# Reading the interface of a minibinder against a bacterial phosphatase domain protein

The starting design is a 72-residue minibinder that rests two helices and a loop against its target, a bacterial phosphotyrosine protein phosphatase I domain-containing protein.

Target sequence: MSETVRVLFLCSGNACRSQMAEAFLRHLGGARFEVYSAGSEPTGIHPLTYAVMAESGLDLAGHSSKSLSLFASERFDYIITVCDRARDRCPTFPGDSERIHWRFDDPAETVEGQLPHDRFRRVRDELRERIRLWVAAQQGLARRQAARSV

Starting design: NLTKKEKGELYVEHFYKKVVNMDKPTKESLIEAAKKYNDDEDIIKEFIEAVKDTKDLEEAINKYKDVVEKNQ

Predicted complex (target, then binder):
């Protein structure tokens, strides 16, 4: 019996952090996860998002920046907000989804003394690490839950 | 009354549910999560010692299940 875990990553623009998170969970978690991302105010995928994800070997072909309203009637096992604005504006979704908040800096925000590519790489690496740890924990849970199921 | 194996399965489930929901895991937050849901002082002591020597957080996360299963 195969039970996929449906995950929605949310940020405001669906341009950087949530796109990175979608790609990393899909890659690191494999077919167990159905992974999506959306934004409250989609702005298109940032060019540096494509660039730094390609450095990690991940092609975002087929990804799009899209409104969370497209998912308003869908059920997810996890809804993960990756910025404070998305958490504060996250709508109610159907079902008993687990709500998780992971705060990450906005890599598109200019910071004195920091080059744009370095900001994007730092946030990318932080997201990769958090998702790697999340998948490890999920593997423990999945085996425990599978042992209970008929 | 739960068997030792059944208690171990609950310790593991509670710990990993907590890790899934953490914002920013640290060695300290992993230890706190283990303590909150596990009343076996020997398992907790062994986990604390094991975490000190791990090279990264993924190793620390995986150690908890190993320590629990070793004590079943």
């Amino acid at each position: 019996m195969s039970e996929t875990v449906r995950v929605l990553f949310l940020c405001s623009g669906n341009a950087c952090r949530s796109q990175m998170a979608e790609a990393f969970l899909r890659h690191l978690g494999g077919a167990r996860f159905e992974v999506y991302s959306a934004g409250s105010e989609p702005t298109g995928i940032h060019p540096l998002t494509y660039a730094v994800m390609a450095e990690s070997g991940l092609d975002l072909a087929g990804h799009s920046s899209k409104s969370l309203s497209l998912f308003a009637s869908e059920r997810f096992d996890y809804i993960i907000t990756v910025c404070d604005r998305a958490r504060d504006r996250c709508p109610t979704f159907p079902g008993d989804s687990e709500r998780i908040h992971w705060r990450f800096d906005d890599p598109a925000e200019t910071v004195e003394g920091q080059l744009p590519h370095d900001r994007f790489r730092r946030v990318r690496d932080e997201l990769r690490e958090r998702i790697r740890l999340w998948v490890a924990a999920q593997q423990g849970l999945a085996r425990r839950q599978a042992a209970r199921s008929v | 009354n739960l068997t030792k194996k059944e208690k171990g399965e609950l310790y593991v489930e509670h710990f990993y549910k907590k890790v899934v929901n953490m914002d920013k895991p640290t060695k300290e937050s992993l230890i706190e999560a283990a303590k909150k849901y596990n009343d076996d002082e020997d398992i907790i002591k062994e986990f604390i010692e094991a975490v000190k020597d791990t090279k990264d957080l993924e190793e620390a996360i995986n150690k908890y299940k190993d320590v629990v299963e070793k004590n079943q």

Binder helix 1 lies along a target helix, setting Tyr16, Val19 and Val20 against a largely nonpolar patch formed by the target's Trp134, Ala137, Gly140 and Leu141. The binder loop that follows meets target Arg130, while binder helix 4 covers target Leu133 and Ala136. At the margins, binder carboxylates pair with the target's Arg132, Arg144 and Arg148.

All structures and effects on binding described here come from computation, and none has been measured. Each variant makes one substitution in the running best, initially the starting design, and is compared with it.

## Helix 1 and the adjoining loop

What happens with tyrosine in place of the binder's Lys17? Predicted binding is weaker. Lysine lies against target Leu141, whereas tyrosine turns to touch and hydrogen bond with target Glu98. A backbone hydrogen bond from binder Glu9 to target Arg144 also disappears, and the new contact apparently fails to repay these losses.

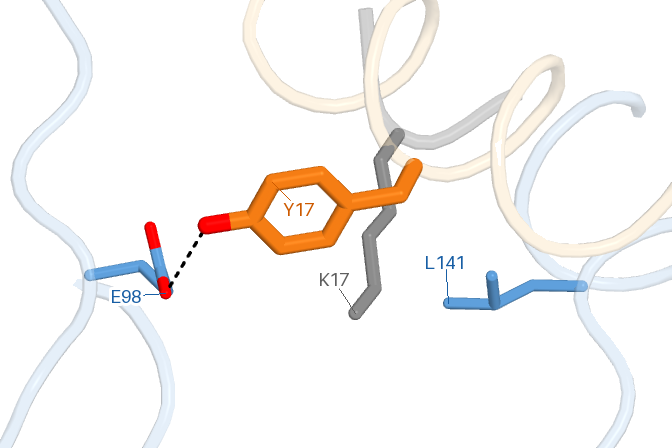
Tyrosine (orange) in place of binder Lys17 (gray), with target Glu98 and Leu141 (blue). These views use one predicted model apiece and draw its polar contacts as dashes; the text goes by what most predictions agree on, which may be fewer bonds.

How does the design fare with valine in place of binder Tyr16? It is a far poorer predicted binder. The tyrosine ring spans the target's Ala137, Gly140 and Leu141, and with valine no reliable bound arrangement emerges. Alanine and glycine leave a flat stretch of helix, which a broad ring can probably cover much better than a short, branched side chain.

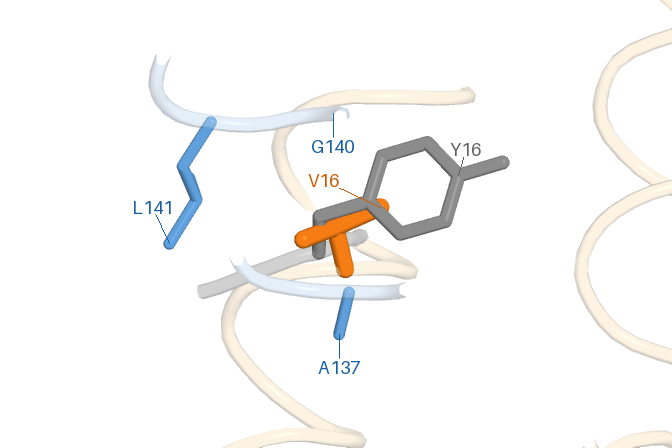
Valine in place of binder Tyr16, with target Ala137, Gly140 and Leu141.

What follows from glutamate in place of Met22 in the binder loop? Predicted affinity decreases. Both residues hydrogen bond to target Arg130 through their backbone. Elsewhere, binder Lys65 gains a hydrogen bond to the backbone of target Gly140, while binder Glu9 and Pro25 lose their packing against target Arg144 and Leu133, respectively. The cost may be indirect, since the local contact does not explain it.

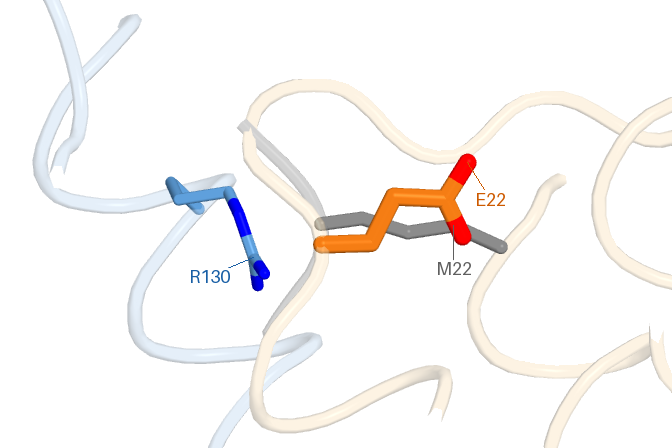
Glutamate in place of binder Met22, with target Arg130.

What does tyrosine in place of binder Val20 do? It is predicted to impair binding severely. Valine nestles among the target's Tyr78, Trp134, Ala137 and Gln138, but the tyrosine variant cannot be placed on the target with confidence. A plausible reading is that this hollow has too little room for a long, rigid ring.

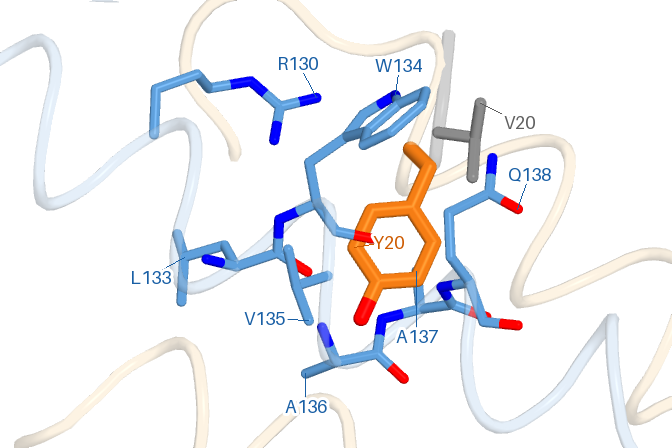
Tyrosine in place of binder Val20, laid onto the earlier design's pose, with target residues including Trp134, Ala137 and Gln138.

And tyrosine in place of binder Asp23? Predicted binding is about the same. The backbone hydrogen bond to target Arg130 persists, and the ring adds contact with target Trp102. There seems to be space for an aromatic group here, but it brings no clear advantage and the starting design remains the running best.

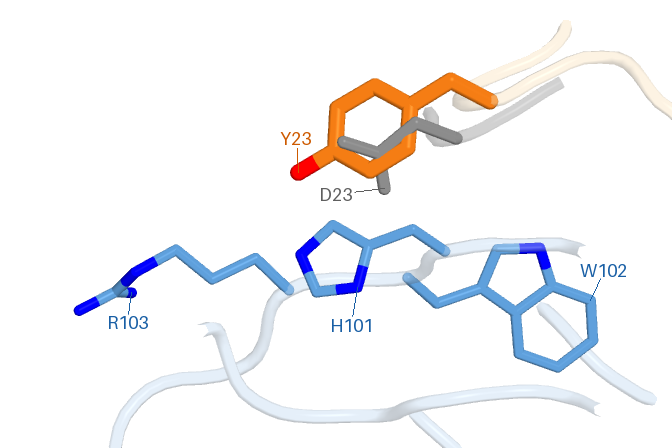
Tyrosine in place of binder Asp23, with target His101, Trp102 and Arg103.

What is the effect of isoleucine in place of binder Val20? Predicted binding is stronger, and this variant becomes the running best. On the target, isoleucine keeps Trp134, Ala137 and Gln138, trades Tyr78 for Leu141 and adds a backbone hydrogen bond to Arg130. One extra carbon probably fills the hollow without the crowding inferred for tyrosine.

Its neighbors adjust too. Binder Val19 reaches target Leu133, and binder Asp23 leaves target Arg130 to touch Trp102 and form a salt bridge with Arg103. Binder Glu13 loses its salt bridge to target Arg144, while binder Lys65 no longer sits near the like charge of target Arg143.

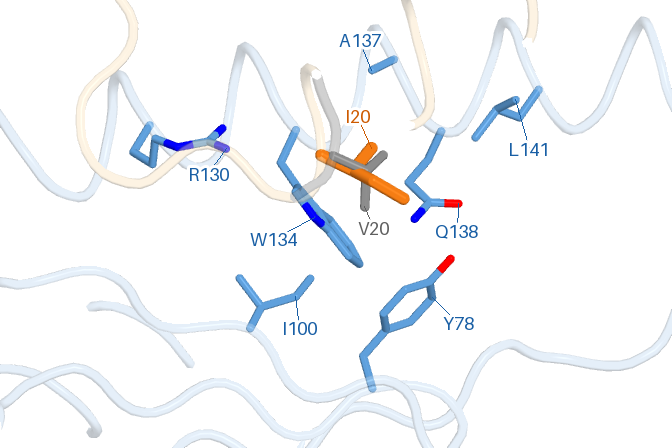
Isoleucine in place of binder Val20, with target residues including Tyr78, Trp134, Ala137, Gln138 and Leu141.

How does lysine in place of binder Tyr16 compare? Predicted affinity decreases sharply, and the complex has no dependable modelled structure. Lysine has the length that valine lacks, but it offers a flexible, charged chain to the target's Ala137, Gly140 and Leu141. Reach alone appears to be no substitute for the ring's flat face.

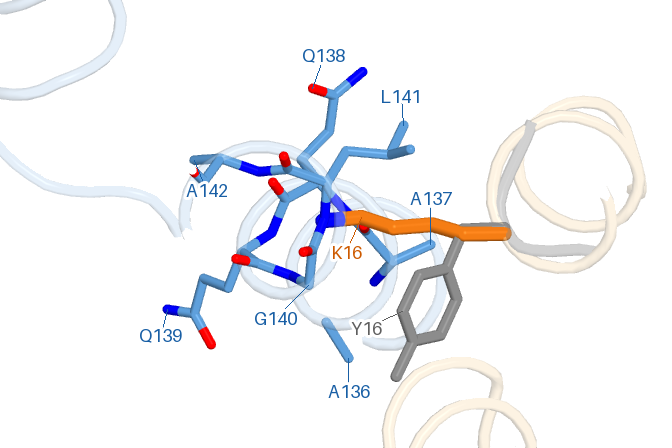
Lysine in place of binder Tyr16, laid onto the earlier design's pose, with target residues Ala136 through Ala142.

What about valine in place of binder Met22? Predicted binding is much weaker. In the running best, the backbone of Met22 hydrogen bonds to the target's Trp102 and Arg130; with valine, the binder's placement becomes uncertain. Branching next to the backbone may distort the loop. Taken with the glutamate result, this suggests that methionine helps hold the loop in shape.

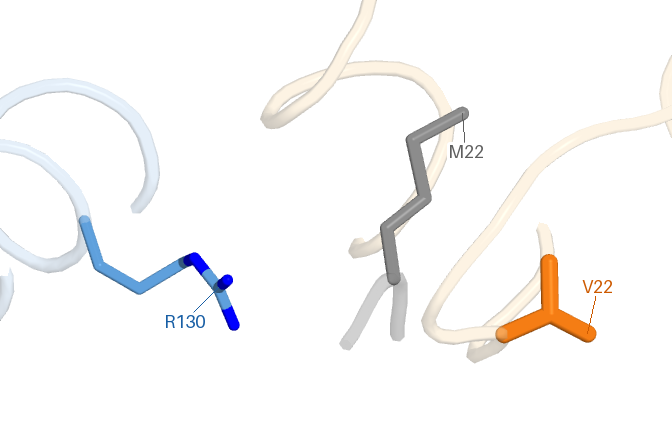
Valine in place of binder Met22, with target Arg130.

## Along the target helix

What comes of lysine in place of Glu69, on binder helix 4? The variant is a much poorer predicted binder, with no trustworthy fit to the target. Glutamate forms a salt bridge with target Arg144 in the running best. Reversing its charge probably turns attraction into repulsion beside an arginine-rich surface.

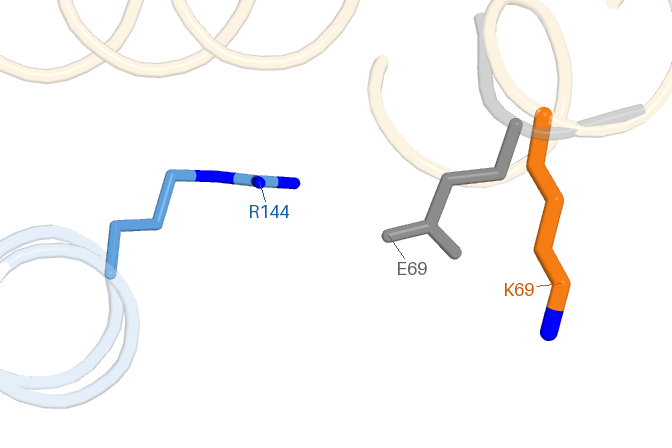
Lysine in place of binder Glu69, laid onto the earlier design's pose, with target Arg144.

How does the interface respond to tryptophan in place of binder Pro25? Predicted affinity falls steeply. Proline sits against the target's Arg130 and Leu133, and the variant yields no convincing complex from which to read new contacts. Tryptophan is far larger and lacks proline's restraint on the backbone, so crowding, a looser loop or both could be responsible.

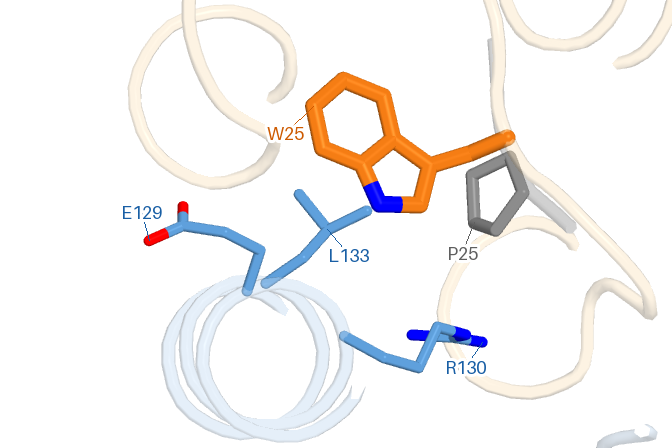
Tryptophan in place of binder Pro25, laid onto the earlier design's pose, with target Glu129, Arg130 and Leu133.

What happens with isoleucine in place of binder Lys17? It is predicted to impair binding greatly. Isoleucine still touches target Leu141, but the binder shifts, and its Tyr16 loses contact with the target's Gly140 and Leu141. Binder Val12 also leaves target Arg144. The gains, including a hydrogen bond from Tyr16 to the backbone of target Leu133 and a salt bridge from binder Glu13 to Arg144, seem too small to offset the displaced ring.

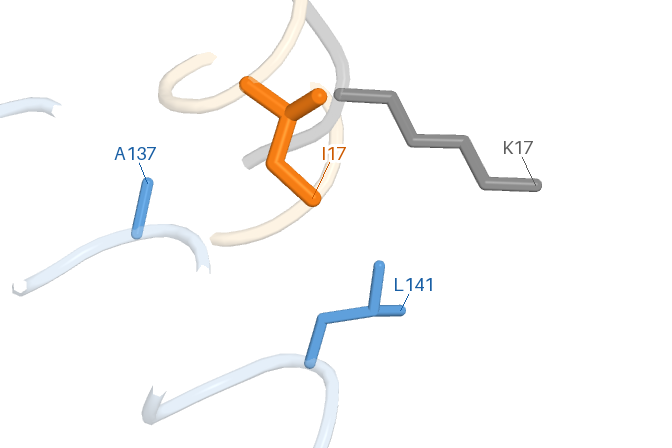
Isoleucine in place of binder Lys17, with target Ala137 and Leu141.

Where does threonine in place of binder Tyr16 leave the design? Predicted binding is far weaker, and no bound position can be assigned with confidence. Threonine retains a hydroxyl but is probably too small to cover the target's Ala137, Gly140 and Leu141. As with valine and lysine, the missing aromatic surface is the likely cause.

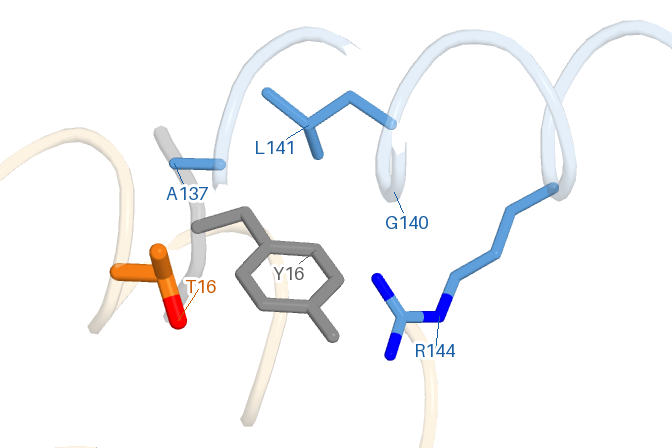
Threonine in place of binder Tyr16, with target Ala137, Gly140, Leu141 and Arg144.

## Beside the target strand

What does alanine in place of binder Asp23 do? Predicted affinity decreases. Aspartate touches target Trp102 and holds target Arg103 by a salt bridge and a hydrogen bond. Alanine instead touches target His101 and makes backbone hydrogen bonds with His101 and Arg103. The binder shifts, drawing its Tyr16 off the target's Gly140 and Leu141 toward Leu133. Since tyrosine is tolerated at position 23 in the starting design, reaching Trp102 may matter more than charge.

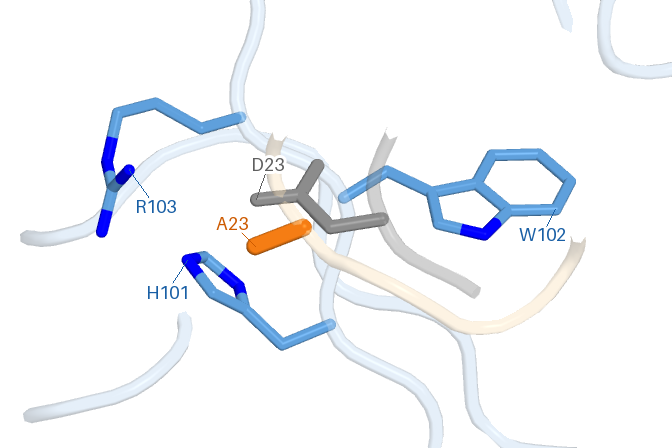
Alanine in place of binder Asp23, with target His101, Trp102 and Arg103.

How does the design fare with arginine in place of binder Asn21? It is a better predicted binder, and the substitution joins Ile20 in the running best. Asparagine hydrogen bonds to target Glu98 and touches target Ile100. Arginine forms a salt bridge with Glu98 and a hydrogen bond to the backbone of target Arg99, so its length and charge appear to suit this strand. Farther off, binder Glu13 regains its salt bridge with target Arg144, while binder Val12 and Lys24 lose some packing.

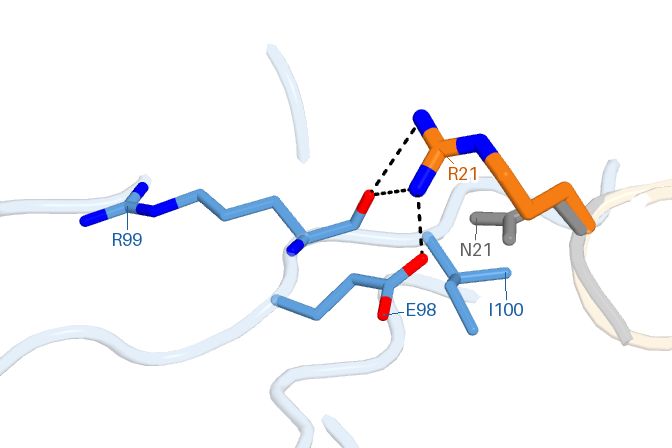
Arginine in place of binder Asn21, with target Glu98, Arg99 and Ile100.

## Around the target's Arg144 and Arg103

What follows from arginine in place of binder Glu9? Predicted affinity is essentially unchanged, and the substitution is not kept. The salt bridge and backbone hydrogen bond to target Arg144 vanish, although the new side chain still lies against it despite their like charges. The contacts do not explain this tolerance; water may screen the charges at this edge.

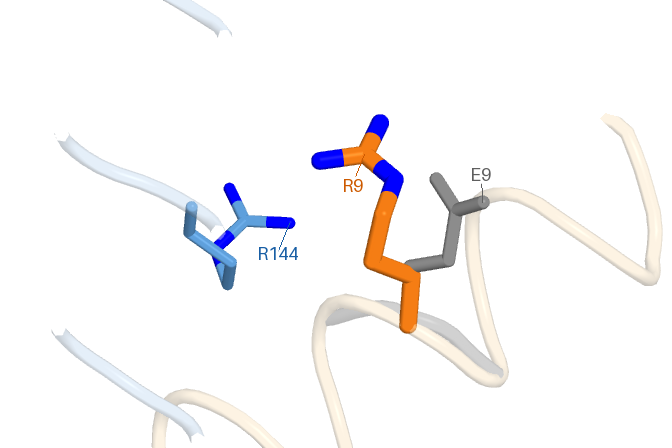
Arginine in place of binder Glu9, with target Arg144.

And serine in place of binder Lys24? Predicted binding holds about level, so lysine stays. Lysine hydrogen bonds to the backbone of target Arg103, a residue that serine only grazes. Salt bridges from binder Asp23 to Arg103 and from binder Glu13 to target Arg144 also lapse, while binder Arg21 settles against target Glu98. The lost polar links may contribute little overall.

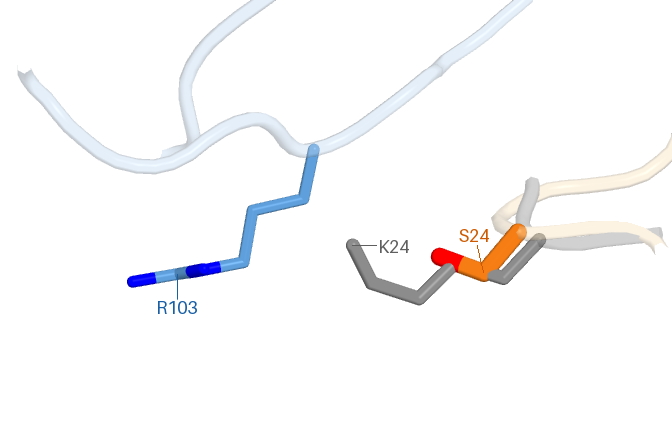
Serine in place of binder Lys24, with target Arg103.

What is the effect of leucine in place of binder Val12? It is predicted to improve binding and is carried into the running best. Valine has no consistent target contact at this stage, whereas the longer leucine reaches target Arg144, probably using the nonpolar stem of that side chain. Arg144 also gains a salt bridge with binder Glu69, while losing one with binder Glu13 and a hydrogen bond with the backbone of binder Glu9.

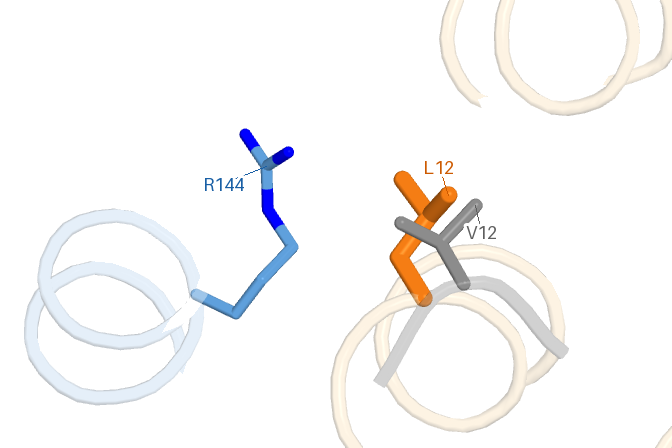
Leucine in place of binder Val12, with target Arg144.

What comes of lysine in place of binder Glu13? Predicted binding is much the same, and the running best stands. Glutamate touches target Leu141 and forms a salt bridge with target Arg148, while lysine merely brushes the target's Leu141 and Arg144. A flexible side chain here can perhaps turn away from the nearby positive charges at little cost.

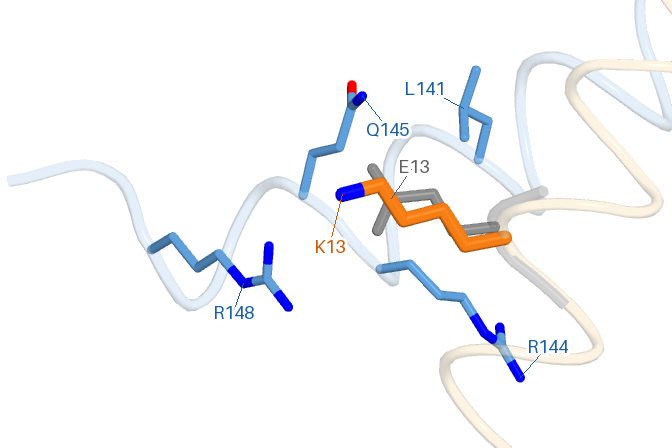
Lysine in place of binder Glu13, with target Leu141, Arg144, Gln145 and Arg148.

## The whole interface

The best design overall has leucine in place of Val12, isoleucine in place of Val20 and arginine in place of Asn21. Its predicted binding is far stronger than that of the starting design, and its interface is modelled with confidence.

Final design: NLTKKEKGELYLEHFYKKVIRMDKPTKESLIEAAKKYNDDEDIIKEFIEAVKDTKDLEEAINKYKDVVEKNQ

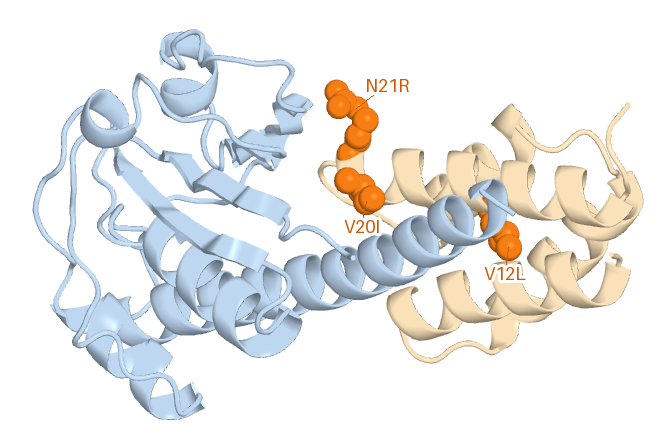
The whole final complex, with the target pale blue, the binder pale orange and the side chains that differ from the start as orange spheres.

The predictions favor a binder that closely fits the nonpolar face of the target helix. That means an aromatic ring at binder position 16 over the target's Ala137, Gly140 and Leu141, and a medium-sized aliphatic side chain at position 20, where isoleucine does best among those tried. Binder Val19, Pro25, Leu57 and Ile61 extend the contact around target Leu133, though of these only Pro25 is tested.

Around this core, the predictions favor arginine at binder position 21 facing target Glu98, and leucine at 12 and glutamate at 69 beside target Arg144. They also favor keeping the binder's Lys17, Met22 and Pro25, and a side chain at 23 that can reach target Trp102. Binder positions 9, 13 and 24 tolerate the charge changes tried, so a modelled salt bridge or hydrogen bond need not be essential. The substitutions to avoid are those that remove the ring at 16, put a large ring at 20 or 25, bring tyrosine or isoleucine to 17, bring glutamate or valine to 22, trim 23 to alanine or place a positive charge at 69.